A nanobody against an acyl carrier protein from Eubacteriales

The starting design is a 126-residue nanobody that sits against a largely helical face of an acyl carrier protein. All structures and outcomes here are computed, and none is measured.

Target sequence: MNDKLLEILDGTIGKQLTVNIAKIGEKDNLFDYGLDSIGFINVVIELEKQYDIFIDEDDLDLDTFNNIEHIRKYVQQKVDEKEL

Starting nanobody: QVQLQESGGGLVQAGGSLRLSCAASERLSDTYVVGWFRQGPGKEREFAAAIQLSNDRTYYADSVKGRFTISRDNDKNTVYLQMNSLKPDDTAVYYCAALDLSENGNLYDWFDEGYWGQGTQVTVSS

Structure prediction before any mutation:
Amino acid sequence: MNDKLLEILDGTIGKQLTVNIAKIGEKDNLFDYGLDSIGFINVVIELEKQYDIFIDEDDLDLDTFNNIEHIRKYVQQKVDEKEL
Amino acid sequence: QVQLQESGGGLVQAGGSLRLSCAASERLSDTYVVGWFRQGPGKEREFAAAIQLSNDRTYYADSVKGRFTISRDNDKNTVYLQMNSLKPDDTAVYYCAALDLSENGNLYDWFDEGYWGQGTQVTVSS
């Protein structure tokens, strides 16, 4: 199935990850699979670009903004807010 | 060609503060990300902080979060790094680096395609 978020993440940080992103659980911490600070910044910038959203600096907590599930919910929330 | 010049380094006691400046030779467009990297004795160069010029979004390495603040002055083409609560482990050469995101789609390109200053030494004594 085409998954826009997974395609963005794979294209942005996939080469750094120790396994294929499709094999990472949605609640797994991406930093445990090779994500680093530069990769994290890449992800934030690419998400803002691809979804045309703004990610609040206060929401960039590495203890929570570190897995696919949280990123997916966050991006969906921001996209929904923009469409109002 | 963009040229970057760091200043503000020096010797400071643990717990002290310093403010680093990175002056660009020309105004950087808002498509740039500007950051600070540091290299301690015997260590590889590591990311410390960055600011995205399009929206002033800031990013910090865990090791400096809460102690360092990156900012900029649009009128002076200058990016600053305010360093508080300095520790001996913060001893390093601090490099300013800039990357144009309109021409580079990946921040790992910073190391090959970015503009880099010559560095400024920060030494924190115990």
């Amino acid at each position: 199935m085409n998954d826009k978020l997974l395609e963005i993440l794979d294209g942005t940080i996939g080469k750094q990850l120790t396994v294929n992103i499709a094999k990472i659980g949605e609640k797994d911490n991406l930093f445990d699979y090779g994500l680093d600070s530069i990769g994290f910044i890449n992800v934030v910038i690419e998400l803002e670009k691809q979804y045309d959203i703004f990610i609040d600096e206060d929401d960039l907590d590495l203890d929570t903004f570190n897995n696919i599930e949280h990123i997916r919910k966050y991006v969906q929330q921001k996209v929904d807010e923009k469409e109002l | 060609q963009v040229q970057l010049q760091e200043s503000g380094g020096g010797l400071v006691q643990a717990g002290g503060s310093l403010r680093l400046s990175c002056a660009a030779s020309e105004r950087l467009s808002d498509t740039y990300v500007v950051g600070w990297f540091r290299q301690g004795p015997g260590k590889e160069r590591e990311f410390a902080a960055a600011i995205q010029l399009s929206n002033d979004r800031t990013y910090y390495a865990d090791s400096v979060k809460g102690r360092f603040t990156i900012s900029r002055d649009n009128d002076k083409n200058t990016v600053y790094l305010q360093m508080n609560s300095l520790k001996p482990d913060d001893t390093a050469v601090y490099y300013c680096a800039a990357l144009d995101l309109s021409e580079n789609g990946n921040l790992y390109d910073w190391f090959d395609e970015g503009y880099w200053g010559q560095g400024t030494q920060v030494t924190v004594s115990s």

Residues are numbered sequentially along each chain, not by an antibody scheme. The binder's framework residues F37 and F47 and its CDR3 residue W110 gather around target I38. Also in CDR3, L101 meets target I45, L107 covers target I41, N42 and I45, and N106 hydrogen bonds to target N42. Binder Y108 lies against target Q16 and I38 and hydrogen bonds to target D36 and the G39 backbone. In CDR2, Q52 meets target I45, Y59 rests on target I41 and V44, and N55, R57 and T58 face the target's E48 and F54 to E57. Each mutant is made from, and compared with, the best design so far, called the incumbent.

Following N to S at position 106 and L to H at position 107, predicted binding is essentially unaltered. The binder shifts on the target. S106 gives up the hydrogen bond to target N42, and H107 leaves the isoleucines for target G11, T12 and K15. Binder Y108 loses its bond to target D36, while Y59 gains one to target E48. Gains and losses appear to cancel, and the starting design remains the incumbent.

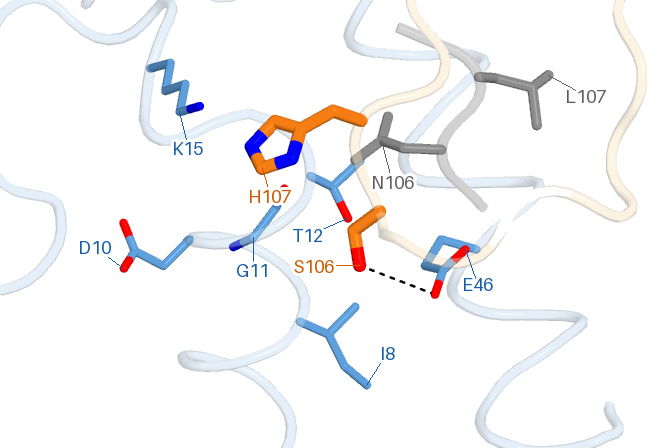
N to S at 106 and L to H at 107 near target G11, T12, K15 and E46, with the old binder laid onto the new pose, old side chains gray, new ones orange and target residues blue. These views use one predicted model apiece and draw its polar contacts as dashes; the text counts only contacts that most of the models share.

With Y to V at position 59 and W to I at position 110, predicted affinity is diminished versus the incumbent. The mutant has no reliable placement, so its contacts are unknown. Smaller side chains may leave gaps where Y59 covers target I41 and V44 and W110 covers target I38, but the two effects cannot be separated. Both aromatics stay.

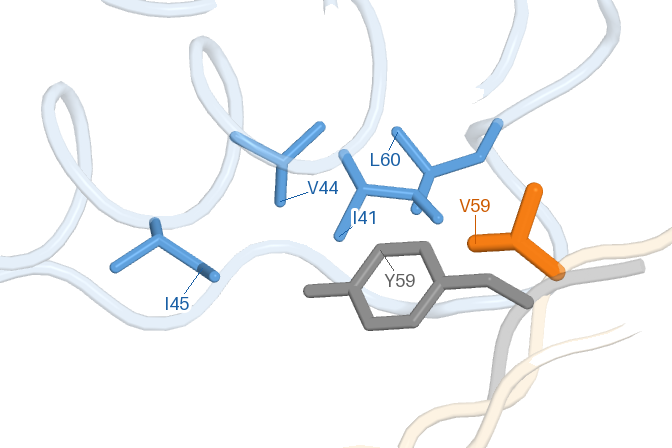
Y to V at 59, with target I41, V44, I45 and L60.

The expected consequence of L to V at position 101 and L to N at position 107 is preserved binding. The pose moves: V101 trades target I45 for a backbone hydrogen bond to target K49, and N107 finds no lasting partner. Binder V33 takes up contact with target I45, and F47 and Y59 bond to target S37 and E48, which may compensate. Neither mutation is kept.

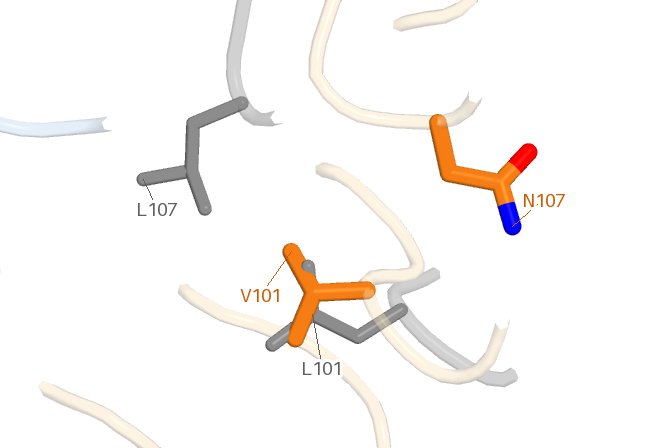
L to V at 101 and L to N at 107, with the old binder laid onto the new pose.

According to the structural model, N to R at position 55 with R to M at position 57 increases binding. R55 keeps the asparagine's contact with target F54 and takes over R57's salt bridge to target E48 and hydrogen bond to the target I55 backbone. M57 settles against target I55, E57 and L60, and binder Y59 and K65 also reach target L60. Moving the charge seems to free position 57 for nonpolar packing. This mutant becomes the incumbent.

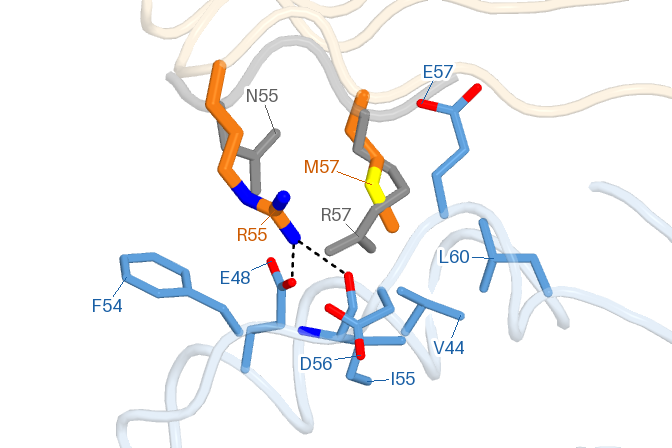
N to R at 55 and R to M at 57, with target E48, F54, I55, E57 and L60.

Following G to V at position 105 and L to F at position 107, predicted binding is greatly reduced. V105 loses the glycine's faint contact with target N42, but F107 keeps the leucine's partners and adds target I38. Elsewhere, binder F37 leaves target I38, and N106 and K65 lose their bonds to target N42 and L60. The added bulk may unsettle the fit, though the contacts hardly explain so large a drop. The pair is discarded.

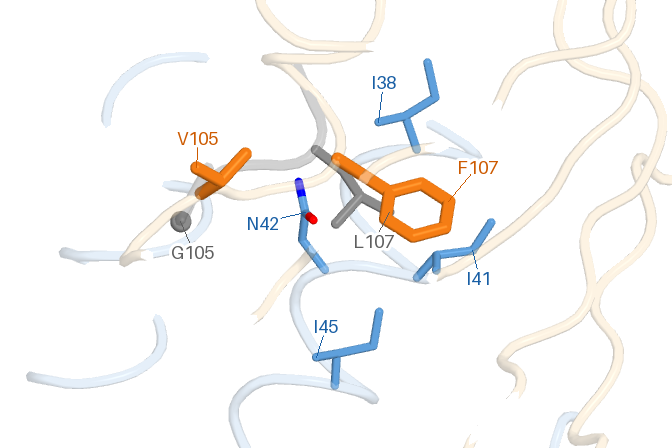
G to V at 105 and L to F at 107, with target I38, I41, N42 and I45.

With R to L at position 55, computed affinity falls far below the incumbent's. No dependable pose emerges. Leucine can replace neither the salt bridge to target E48 nor the side-chain hydrogen bond to the target I55 backbone, and M57 cannot step in as the original R57 might. This corner appears to need a positive charge, and R55 stays.

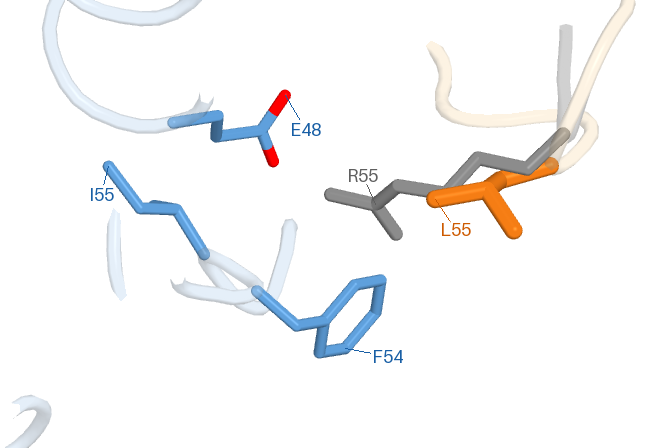
R to L at 55, with target E48, F54 and I55.

The predicted consequence of L to S at position 107 and Y to F at position 108 is severely weakened binding. The model cannot place this mutant with confidence. Serine removes nonpolar cover from target I41 and I45, while phenylalanine lacks the hydroxyl for hydrogen bonding near target D36 and G39. Either loss could matter, and neither mutation is carried forward.

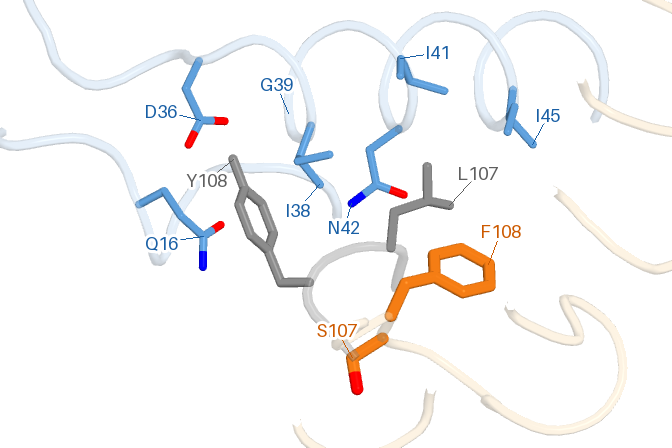
L to S at 107 and Y to F at 108, laid onto the earlier pose, with target D36, G39, I41 and I45.

According to the model, V to I at position 33, in CDR1, increases binding. The valine has no consistent target contact, whereas the longer isoleucine just reaches target I41. The hydrogen bond to target N42 also passes from binder N106 to the G105 backbone. The extra carbon may fill a small gap, although so light a contact is only a partial explanation. I33 joins the incumbent.

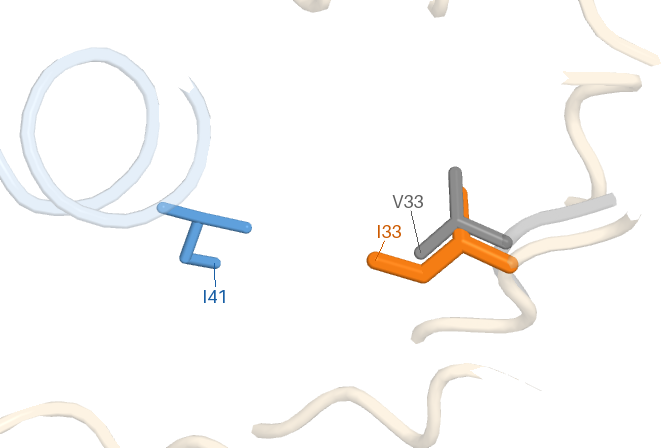
V to I at 33, with target I41.

Following L to V at position 107 and Y to N at position 108, predicted binding is sharply reduced. V107 holds target I41 and N42 and adds I38, but no longer reaches I45. N108 exchanges the tyrosine's contacts with target Q16, D36, I38 and G39 for a hydrogen bond to the target T12 backbone, and binder G105 loses its bond to target N42. The smaller pair probably covers too little surface, and is dropped.

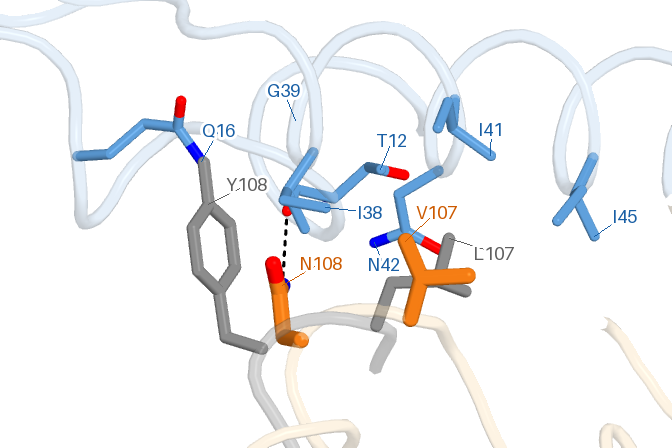
L to V at 107 and Y to N at 108, with target T12, Q16, I38, G39 and I45.

With D to N at position 56, predicted affinity is retained. Both side chains only graze target E57, which may be why removing a negative charge near this glutamate makes little difference. The incumbent keeps D56.

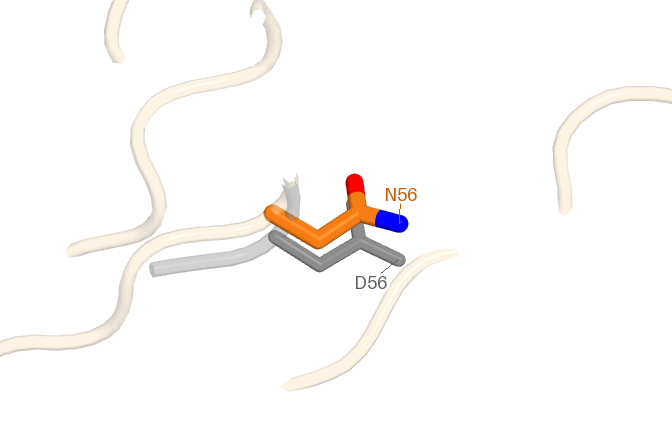
D to N at 56, with no target residue close enough to draw.

The modelled consequence of G to T at position 105 is preserved binding. Either residue hydrogen bonds to target N42 through its backbone, so the side chain seems to be accommodated without adding much. The incumbent is unchanged.

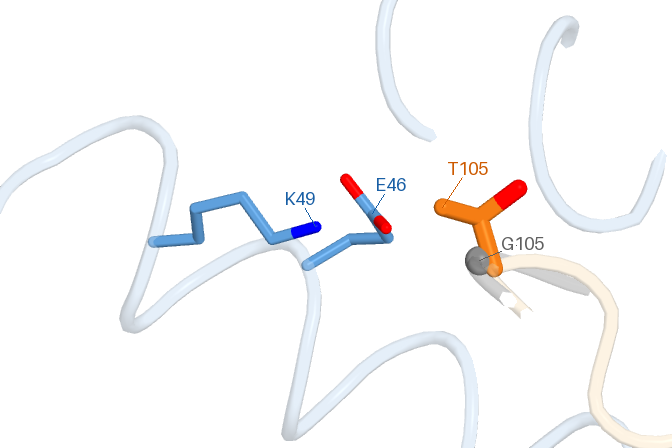
G to T at 105, with target E46 and K49.

According to the model, R to N at position 55 with M to R at position 57 decreases binding. This restores the starting CDR2. R57 resumes the bonds to target E48 and the I55 backbone, N55 only brushes target F54, and binder G105 loses its bond to target N42. The salt bridge exists either way, which suggests that the advantage lies in having both positions well engaged. R55 and M57 stay.

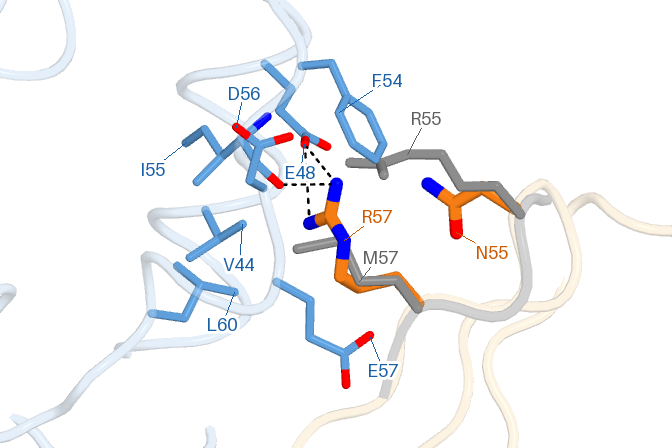
R to N at 55 and M to R at 57, with target E48, F54, I55, E57 and L60.

Following T to N at position 58 and L to Y at position 107, predicted binding is much reduced. N58 touches target E57 without the threonine's hydrogen bond. Y107 leaves target I41 and I45 and only skims T12 and N42, while binder Y108 moves from target Q16 to N42 and I45. CDR3 appears to have slipped, though the lost CDR2 bond may contribute too. Neither mutation is kept.

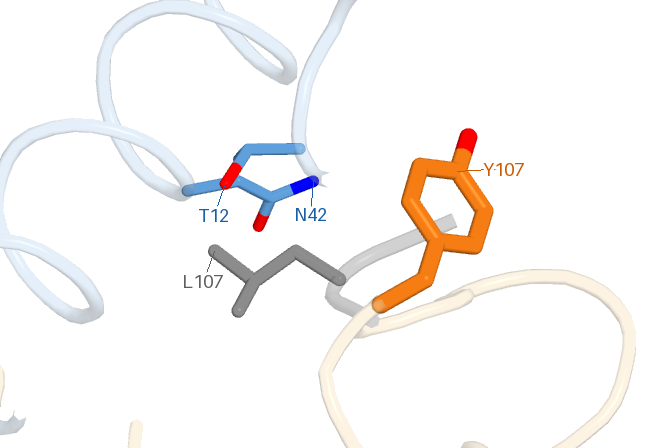
L to Y at 107, with target T12 and N42 and the old binder laid onto the new pose.

With T to R at position 58 and G to T at position 105, predicted affinity improves over the incumbent. Where the threonine offers a hydrogen bond to target E57, R58 lies along that glutamate, forms a salt bridge with it and bonds to it through the backbone. T105 keeps the backbone bond to target N42. Since T105 alone makes no clear difference in the same incumbent, the arginine is the likely source of the gain. Both are carried forward.

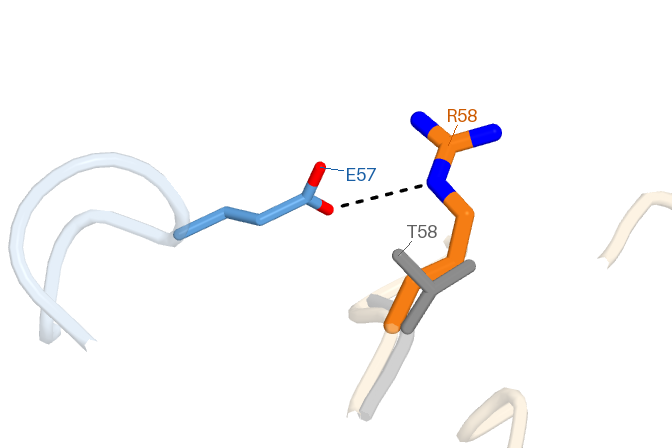
T to R at 58, with target E57.

The expected consequence of M to R at position 57 and R to T at position 58 is weakened binding. T58 gives up the salt bridge to target E57, leaving a hydrogen bond. R57 pairs with target E48 and takes the target I55 backbone bond from binder R55. The two arginines seem to compete for one site instead of serving separate glutamates. The incumbent stands.

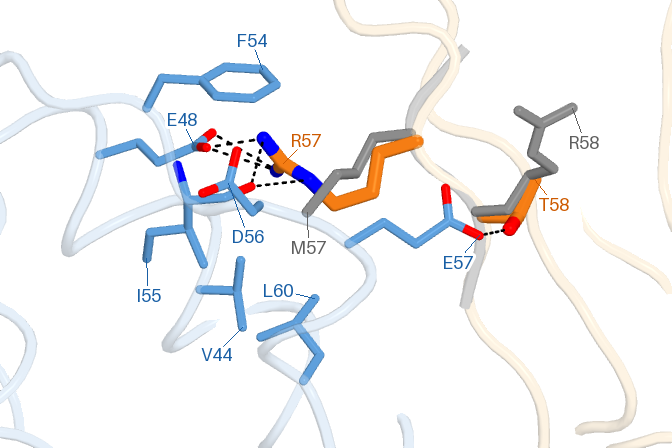
M to R at 57 and R to T at 58, with target E48, I55, E57 and L60.

According to the model, R to D at position 58 with L to N at position 107 greatly decreases binding. D58 replaces the salt bridge with a like charge beside target E57. N107 abandons target I41 and I45 and hardly reaches T12 and N42, while binder Y108 slides toward target I45 and E46. Repulsion and lost packing are both plausible causes, and the pair is discarded.

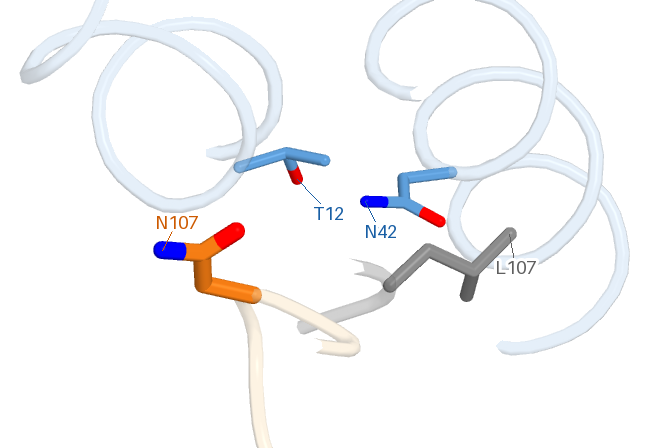
L to N at 107, with target T12 and N42 and the old binder laid onto the new pose.

The best design overall carries V to I at position 33, N to R at position 55, R to M at position 57, T to R at position 58 and G to T at position 105. It is predicted to bind far better than the start, with a confidently modelled interface.

Final nanobody: QVQLQESGGGLVQAGGSLRLSCAASERLSDTYIVGWFRQGPGKEREFAAAIQLSRDMRYYADSVKGRFTISRDNDKNTVYLQMNSLKPDDTAVYYCAALDLSENTNLYDWFDEGYWGQGTQVTVSS

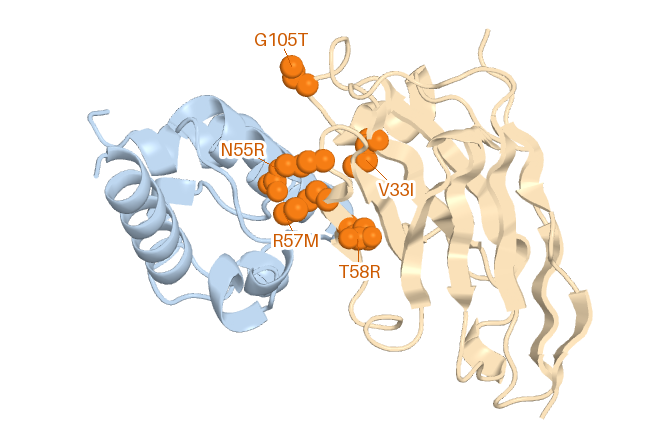
The whole final complex, with the target pale blue, the binder pale orange and side chains that differ from the start as orange spheres.

The predictions favor nonpolar cover over the target's I38, I41, V44 and I45. The binder supplies it through F37, F47, Y59, L101, L107 and W110, with isoleucine preferred to valine at position 33. Binder Y108 adds a ring and hydrogen bonds at target D36 and G39, while target N42 is met by the backbone at binder positions 105 and 107. On the acidic side, the favored arrangement is an arginine for each glutamate, binder R55 for target E48 and R58 for target E57, with a flexible, nonpolar methionine between them reaching target I55 and L60.

The predictions argue against leaving target E48 without a positive partner, and suggest avoiding an acid at binder position 58 or shrinking the aromatics at 59, 108 and 110. Binder L107 is best left alone: replacements hold level only in the starting design, with a shifted pose, and otherwise fare far worse, though always alongside a second mutation. Asparagine at binder position 56 and threonine at 105 are tolerated, but neither brings a predicted gain alone.